The target is an acyl-CoA hydrolase from Actinomycetes.

Target sequence: MADQSTVRSTPKTPADSQVTLAHIMSEHDTNLYGTIHGGVVMKLIDDAAAAAAARHADGPAVTVSVDRMTFLAPVRAGDLLSVHAELERAGRTSMTTVVRVTSERWNTSGPVTEVATARLTFVAIDADGRPRPVPALVSQARQN

Starting antibody Fv, with heavy (HC) and light (LC) chains each numbered sequentially: VH: QVQLQQSGAELVKPGASVKLSCKASGYTFTDDDINWVRQRPEQGLEWIGWIDPDDGRTQYNEKFKGKATLTTDTSSSTAYMQLSRLTSEDSAVYFCARQHDTGPIDYWGQGTLVTVSA VL: DIVMTQSPATLSVTPGDRVSLSCRASQSVYWDVHWYQQKSHESPRLLIKYADTLESGIPSRFSGSGSGSDFTLSINSVEPEDVGVYYCQNDRYGRVTFGAGTKLELK

All structures, and all gains or losses in binding, are computed rather than measured.

Q: Would HC arginine 57 to isoleucine change predicted binding relative to the starting design?

A: Yes, it strengthens it. In CDR-H2, Arg57 lies against target Arg8. Isoleucine keeps that contact and probably relieves repulsion between the positive charges. The edit is carried forward.

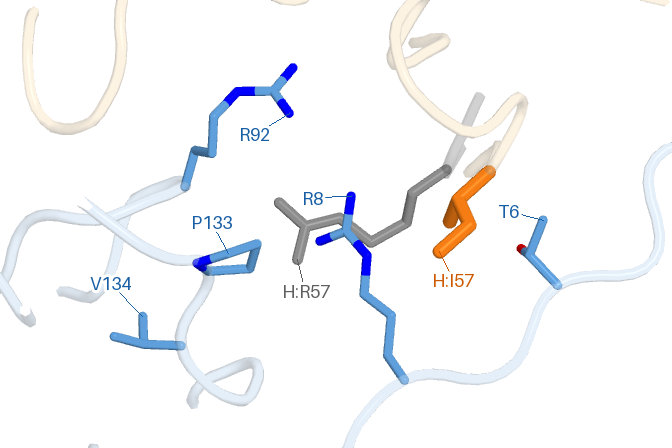
HC arginine 57 to isoleucine near target Arg8, with the old side chain gray, the new orange and target residues blue. In every panel, a dashed line is a polar contact in that particular model; a bond that most other predictions lack is treated as absent in the text.

Q: Would HC aspartate 101 to asparagine plus HC threonine 102 to proline hurt the modelled grip?

A: Yes, severely. In CDR-H3, Asp101 hydrogen-bonds to target Arg92, Thr93 and Ser94, and the Thr102 backbone to target Arg89. Both replacements only graze the target, and either could be responsible.

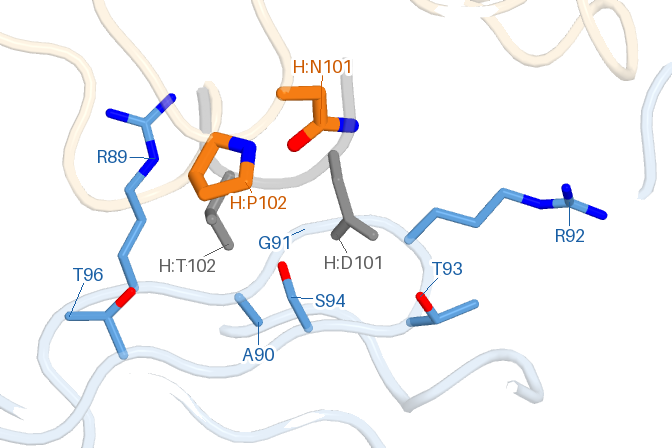
HC aspartate 101 to asparagine and threonine 102 to proline near target Arg89 and Ser94.

Q: Do HC proline 53 to leucine, LC valine 29 to proline and LC tyrosine 93 to leucine cost any predicted binding?

A: Yes, a great deal. In CDR-L3, Leu93 keeps tyrosine's contacts with target Pro14, Leu137 and Ser139 but loses Val138. The other positions make little contact, though moving prolines may reshape their loops.

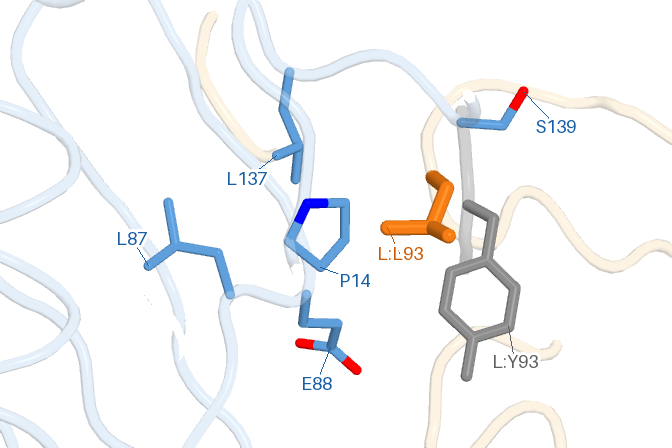
LC tyrosine 93 to leucine near target Pro14 and Leu137.

Q: True or false: the LC tyrosine 30 to arginine variant and the best design so far are predicted to bind about equally?

A: False; the variant is far worse. In CDR-L1, Tyr30 hydrogen-bonds to target Glu86 and rests against Glu88 and Val98. Arginine yields no reliable pose, so nearby acids evidently do not guarantee a home for positive charge.

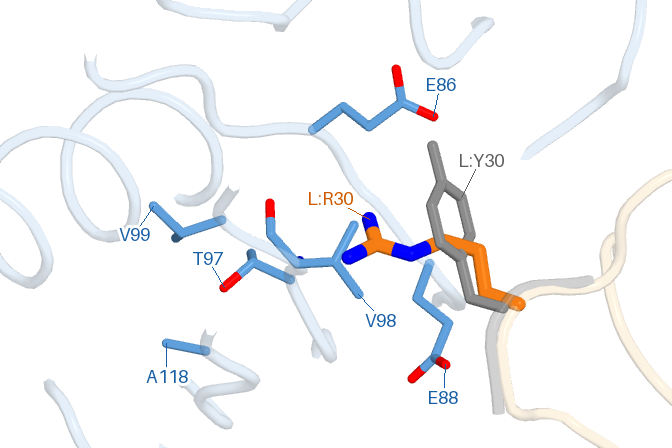
LC tyrosine 30 to arginine, overlaid on the earlier pose near target Glu86 and Glu88.

Q: Does LC tyrosine 30 to phenylalanine reduce predicted binding?

A: Yes, sharply. Without its hydroxyl, the ring loses the bond to target Glu86 and lies against Val98, Arg100 and Thr117. The binder shifts, and HC Asp101 loses contacts with target Gly91 and Arg92. In this design, the hydroxyl seems to hold the pose.

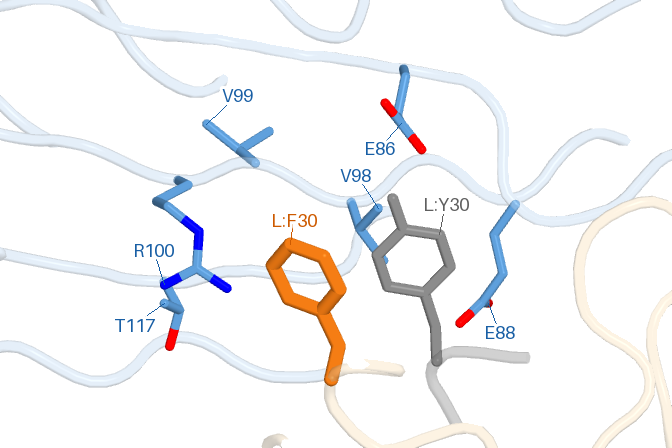
LC tyrosine 30 to phenylalanine near target Glu86 and Val98.

Q: Would HC glycine 56 to aspartate, HC histidine 100 to glutamate and LC arginine 92 to methionine alter predicted binding?

A: Yes, it becomes far weaker, with no dependable pose. Neither HC position has a steady contact beforehand, while LC Arg92 forms a salt bridge with target Glu86. Methionine cannot, a plausible but unisolated cause.

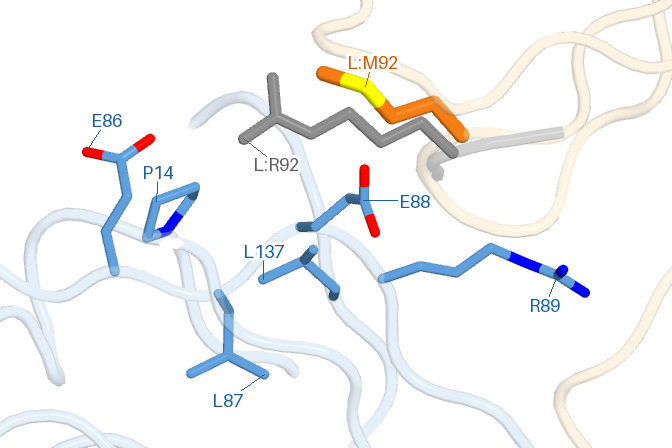
LC arginine 92 to methionine, overlaid on the earlier pose near target Glu86.

Q: Would HC aspartate 33 to tyrosine plus HC threonine 102 to isoleucine hurt the modelled grip?

A: No, it improves. In CDR-H1, Tyr33 reaches target Arg92, which aspartate does not. Ile102 keeps the backbone bond to target Arg89 and now packs against that residue, alongside Ala90, Ser94 and Thr96. Added nonpolar contact may explain the gain, and both edits are kept.

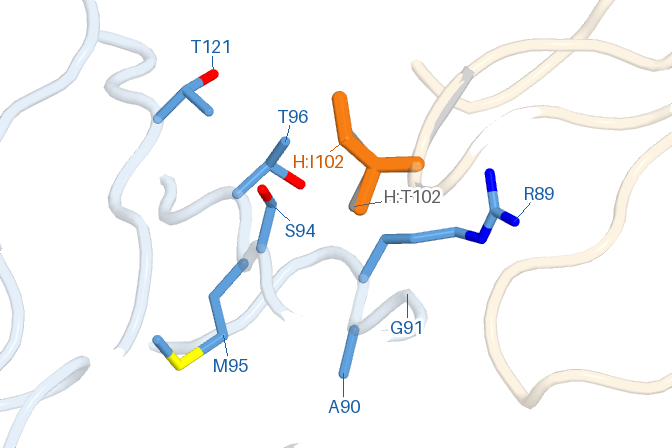
HC threonine 102 to isoleucine near target Arg89, Ala90 and Thr96.

Q: Does HC tyrosine 33 to lysine cost any predicted binding?

A: Yes, a lot. Lysine loses target Arg92 and only brushes Ala90. The pose shifts, breaking salt bridges from HC Asp52 and Asp55 to target Arg8. Positive charge probably suits this arginine-rich area poorly.

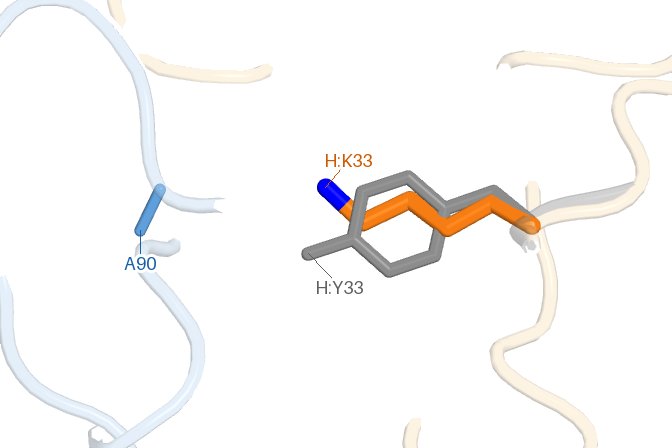
HC tyrosine 33 to lysine near target Ala90.

Q: True or false: with LC valine 29 to lysine, LC tyrosine 30 to lysine and LC arginine 92 to tyrosine, predicted binding about equals the best design so far?

A: False; it is much worse. Lys29 makes no steady contact, Lys30 retains only target Glu88, and Tyr92 merely skims target Ser139. Losing both bonds to target Glu86 likely contributes.

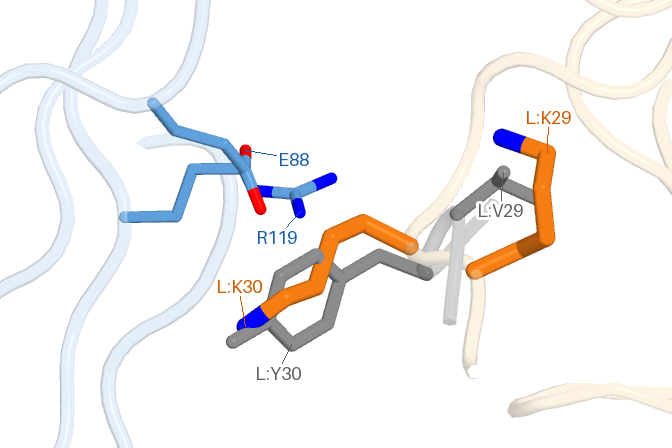
LC tyrosine 30 and valine 29 to lysine, with target Glu88 and Arg119.

Q: Does HC isoleucine 102 to leucine reduce predicted binding?

A: Yes. Leucine keeps the bond to target Arg89 but trades Thr96 for Gly91 and Met95, while LC Trp31 and Asp32 lose backbone bonds to target Glu88. Branching near the backbone, as in isoleucine, may fit better.

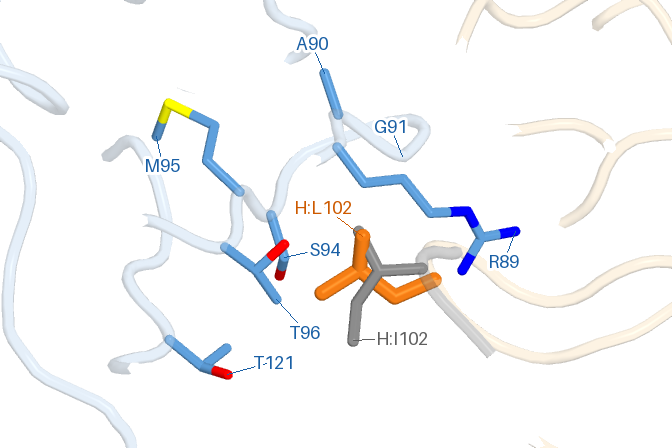
HC isoleucine 102 to leucine near target Met95 and Thr96.

Q: Would HC tyrosine 33 to aspartate plus LC aspartate 91 to tryptophan change predicted binding?

A: Yes, it falls steeply. HC Asp33 gives up target Arg92. LC Trp91 still touches target Arg89 but loses aspartate's salt bridge and backbone bond to it. Either loss could matter.

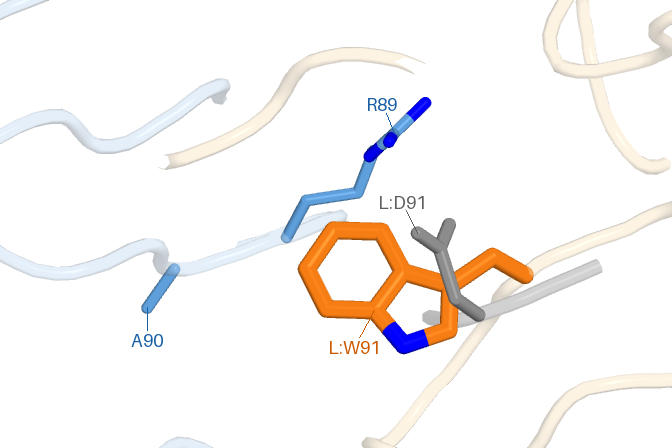
LC aspartate 91 to tryptophan near target Arg89.

Q: Would HC aspartate 52 to isoleucine plus LC tyrosine 50 to aspartate hurt the modelled grip?

A: No, it holds about steady. In a shifted pose, HC Ile52 swaps salt bridges with target Arg8 and Arg92 for contact with Ala136. In CDR-L2, Asp50 replaces packing against target Arg119 with salt bridges to Arg89 and Arg119. These changes may cancel, and neither edit is kept.

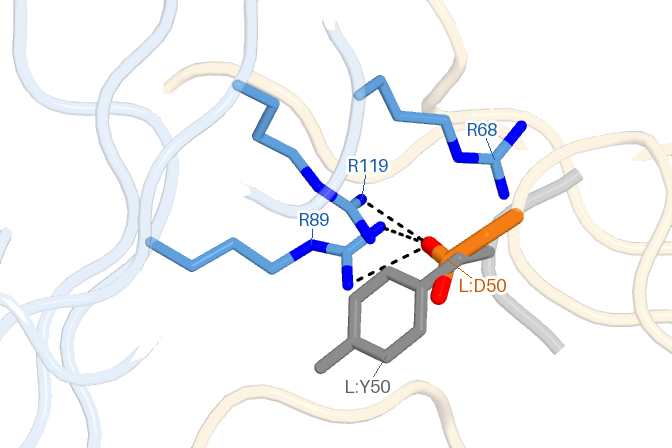
LC tyrosine 50 to aspartate near target Arg89 and Arg119.

Q: Do LC tyrosine 30 to threonine and LC tyrosine 50 to histidine cost any predicted binding?

A: Yes, heavily. His50 preserves tyrosine's contacts with target Arg68 and Arg119. Thr30 still touches target Val98 but hydrogen-bonds to Glu88 instead of Glu86, making the lost ring at position 30 the likelier cause.

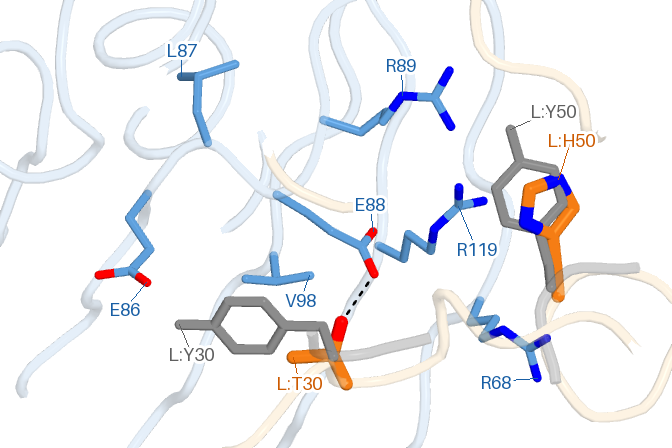
LC tyrosine 30 to threonine and tyrosine 50 to histidine near target Glu88 and Arg119.

Q: True or false: with HC glycine 103 to leucine, LC tyrosine 30 to phenylalanine and LC tyrosine 93 to alanine, predicted binding about equals the best design so far?

A: False; it is better. The pose shifts, and LC Phe30 lies across target Val98, Val99, Arg100 and Thr117. LC Ala93 gains backbone-to-backbone bonds with target Glu88 and Ser139, perhaps because its small size allows a closer approach. HC Leu103, like glycine, only grazes target Arg89. Phe30 is harmful alone in the earlier step, so its value seems to depend on other residues. All three edits are carried forward.

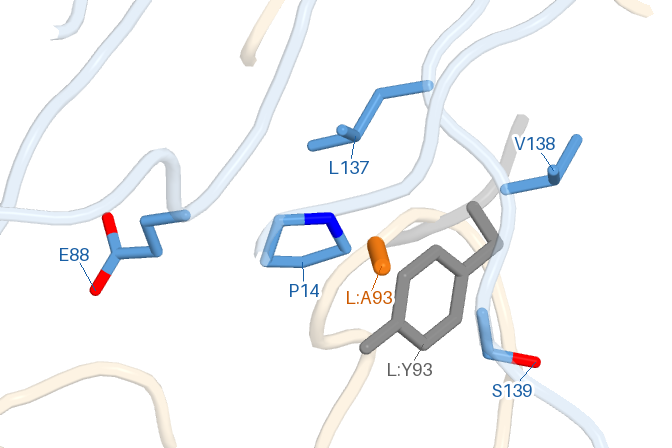
LC tyrosine 93 to alanine near target Glu88 and Ser139.

Q: Does LC phenylalanine 30 to tryptophan reduce predicted binding?

A: Yes, greatly. Tryptophan touches the same target residues, so its contacts do not explain the drop. The larger ring may disturb the fit, as LC Arg92 stops packing against target Glu88.

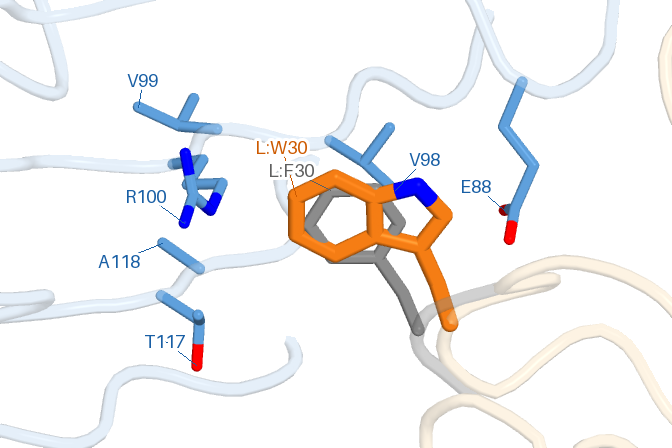
LC phenylalanine 30 to tryptophan near target Val98 and Arg100.

Q: Would HC aspartate 31 to asparagine, HC glutamine 99 to proline and LC arginine 92 to glutamate alter predicted binding?

A: Yes, it weakens. HC Asn31 swaps a backbone bond to target Arg92 for packing, and Pro99 loses a faint contact with target Arg89. LC Glu92 abandons target Glu86, Leu87 and Glu88, plausibly repelled by the acids, though no edit is isolated.

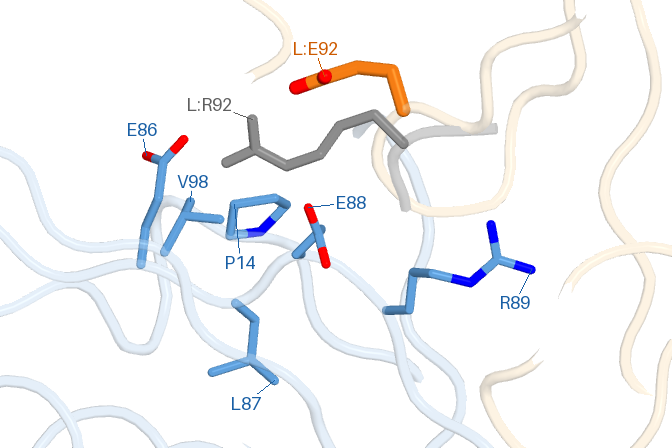
LC arginine 92 to glutamate near target Glu86 and Glu88.

Q: Would HC leucine 103 to serine, LC phenylalanine 30 to tyrosine and LC aspartate 91 to asparagine hurt the modelled grip?

A: Yes, badly. HC Ser103 gains a backbone bond to target Arg89, and LC Tyr30 regains target Glu86 while leaving Val99, Arg100 and Thr117. Neutral LC Asn91 loses the salt bridge to target Arg89, which may outweigh those new bonds.

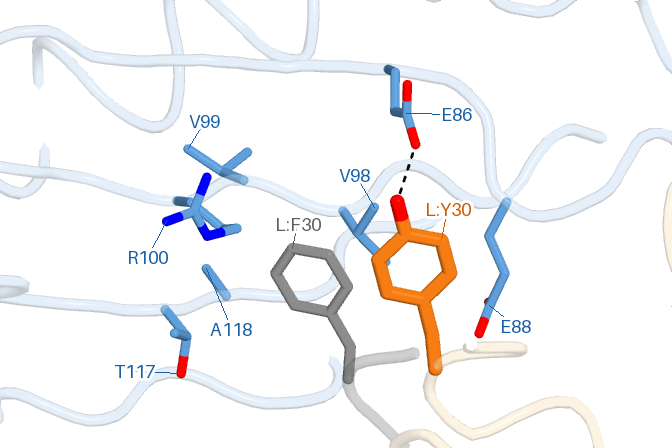
LC phenylalanine 30 to tyrosine near target Glu86 and Val98.

The best design overall carries HC Tyr33, Ile57, Ile102 and Leu103 with LC Phe30 and Ala93. It is predicted to bind far better than the start, with a confidently modelled interface.

Final sequence: VH: QVQLQQSGAELVKPGASVKLSCKASGYTFTDDYINWVRQRPEQGLEWIGWIDPDDGITQYNEKFKGKATLTTDTSSSTAYMQLSRLTSEDSAVYFCARQHDILPIDYWGQGTLVTVSA VL: DIVMTQSPATLSVTPGDRVSLSCRASQSVFWDVHWYQQKSHESPRLLIKYADTLESGIPSRFSGSGSGSDFTLSINSVEPEDVGVYYCQNDRAGRVTFGAGTKLELK

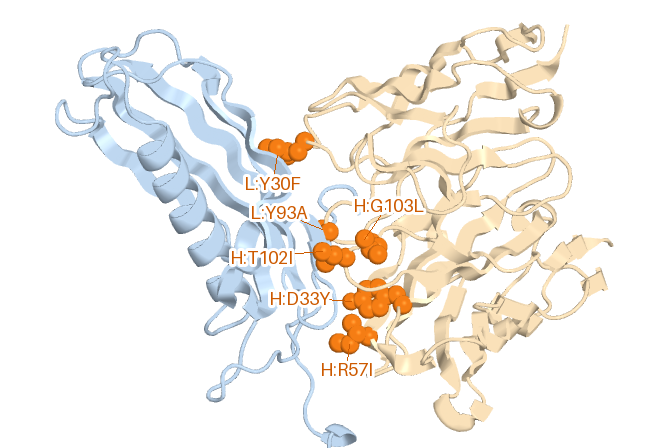
The final complex, with the target pale blue, the binder pale orange and changed side chains as orange spheres.

The predictions favor complementary charges: LC Arg92 against target Glu86, LC Asp91 against target Arg89, LC Asp52 against target Arg68, and HC Asp52 and Asp54 around target Arg92, whose backbone HC Asp101 also holds. They favor isoleucine at HC 102, over target Ala90 and Thr96, and an uncharged side chain at HC 57. LC 30 needs a six-membered aromatic ring on target Val98: tyrosine in the earlier pose, or phenylalanine when accompanied by LC Ala93 and HC Leu103.

They disfavor lysine at HC 33, leucine at HC 102, and arginine or tryptophan at LC 30. Removing the native charge at HC 101, LC 91 or LC 92 also looks best avoided, although each is tested only alongside other edits.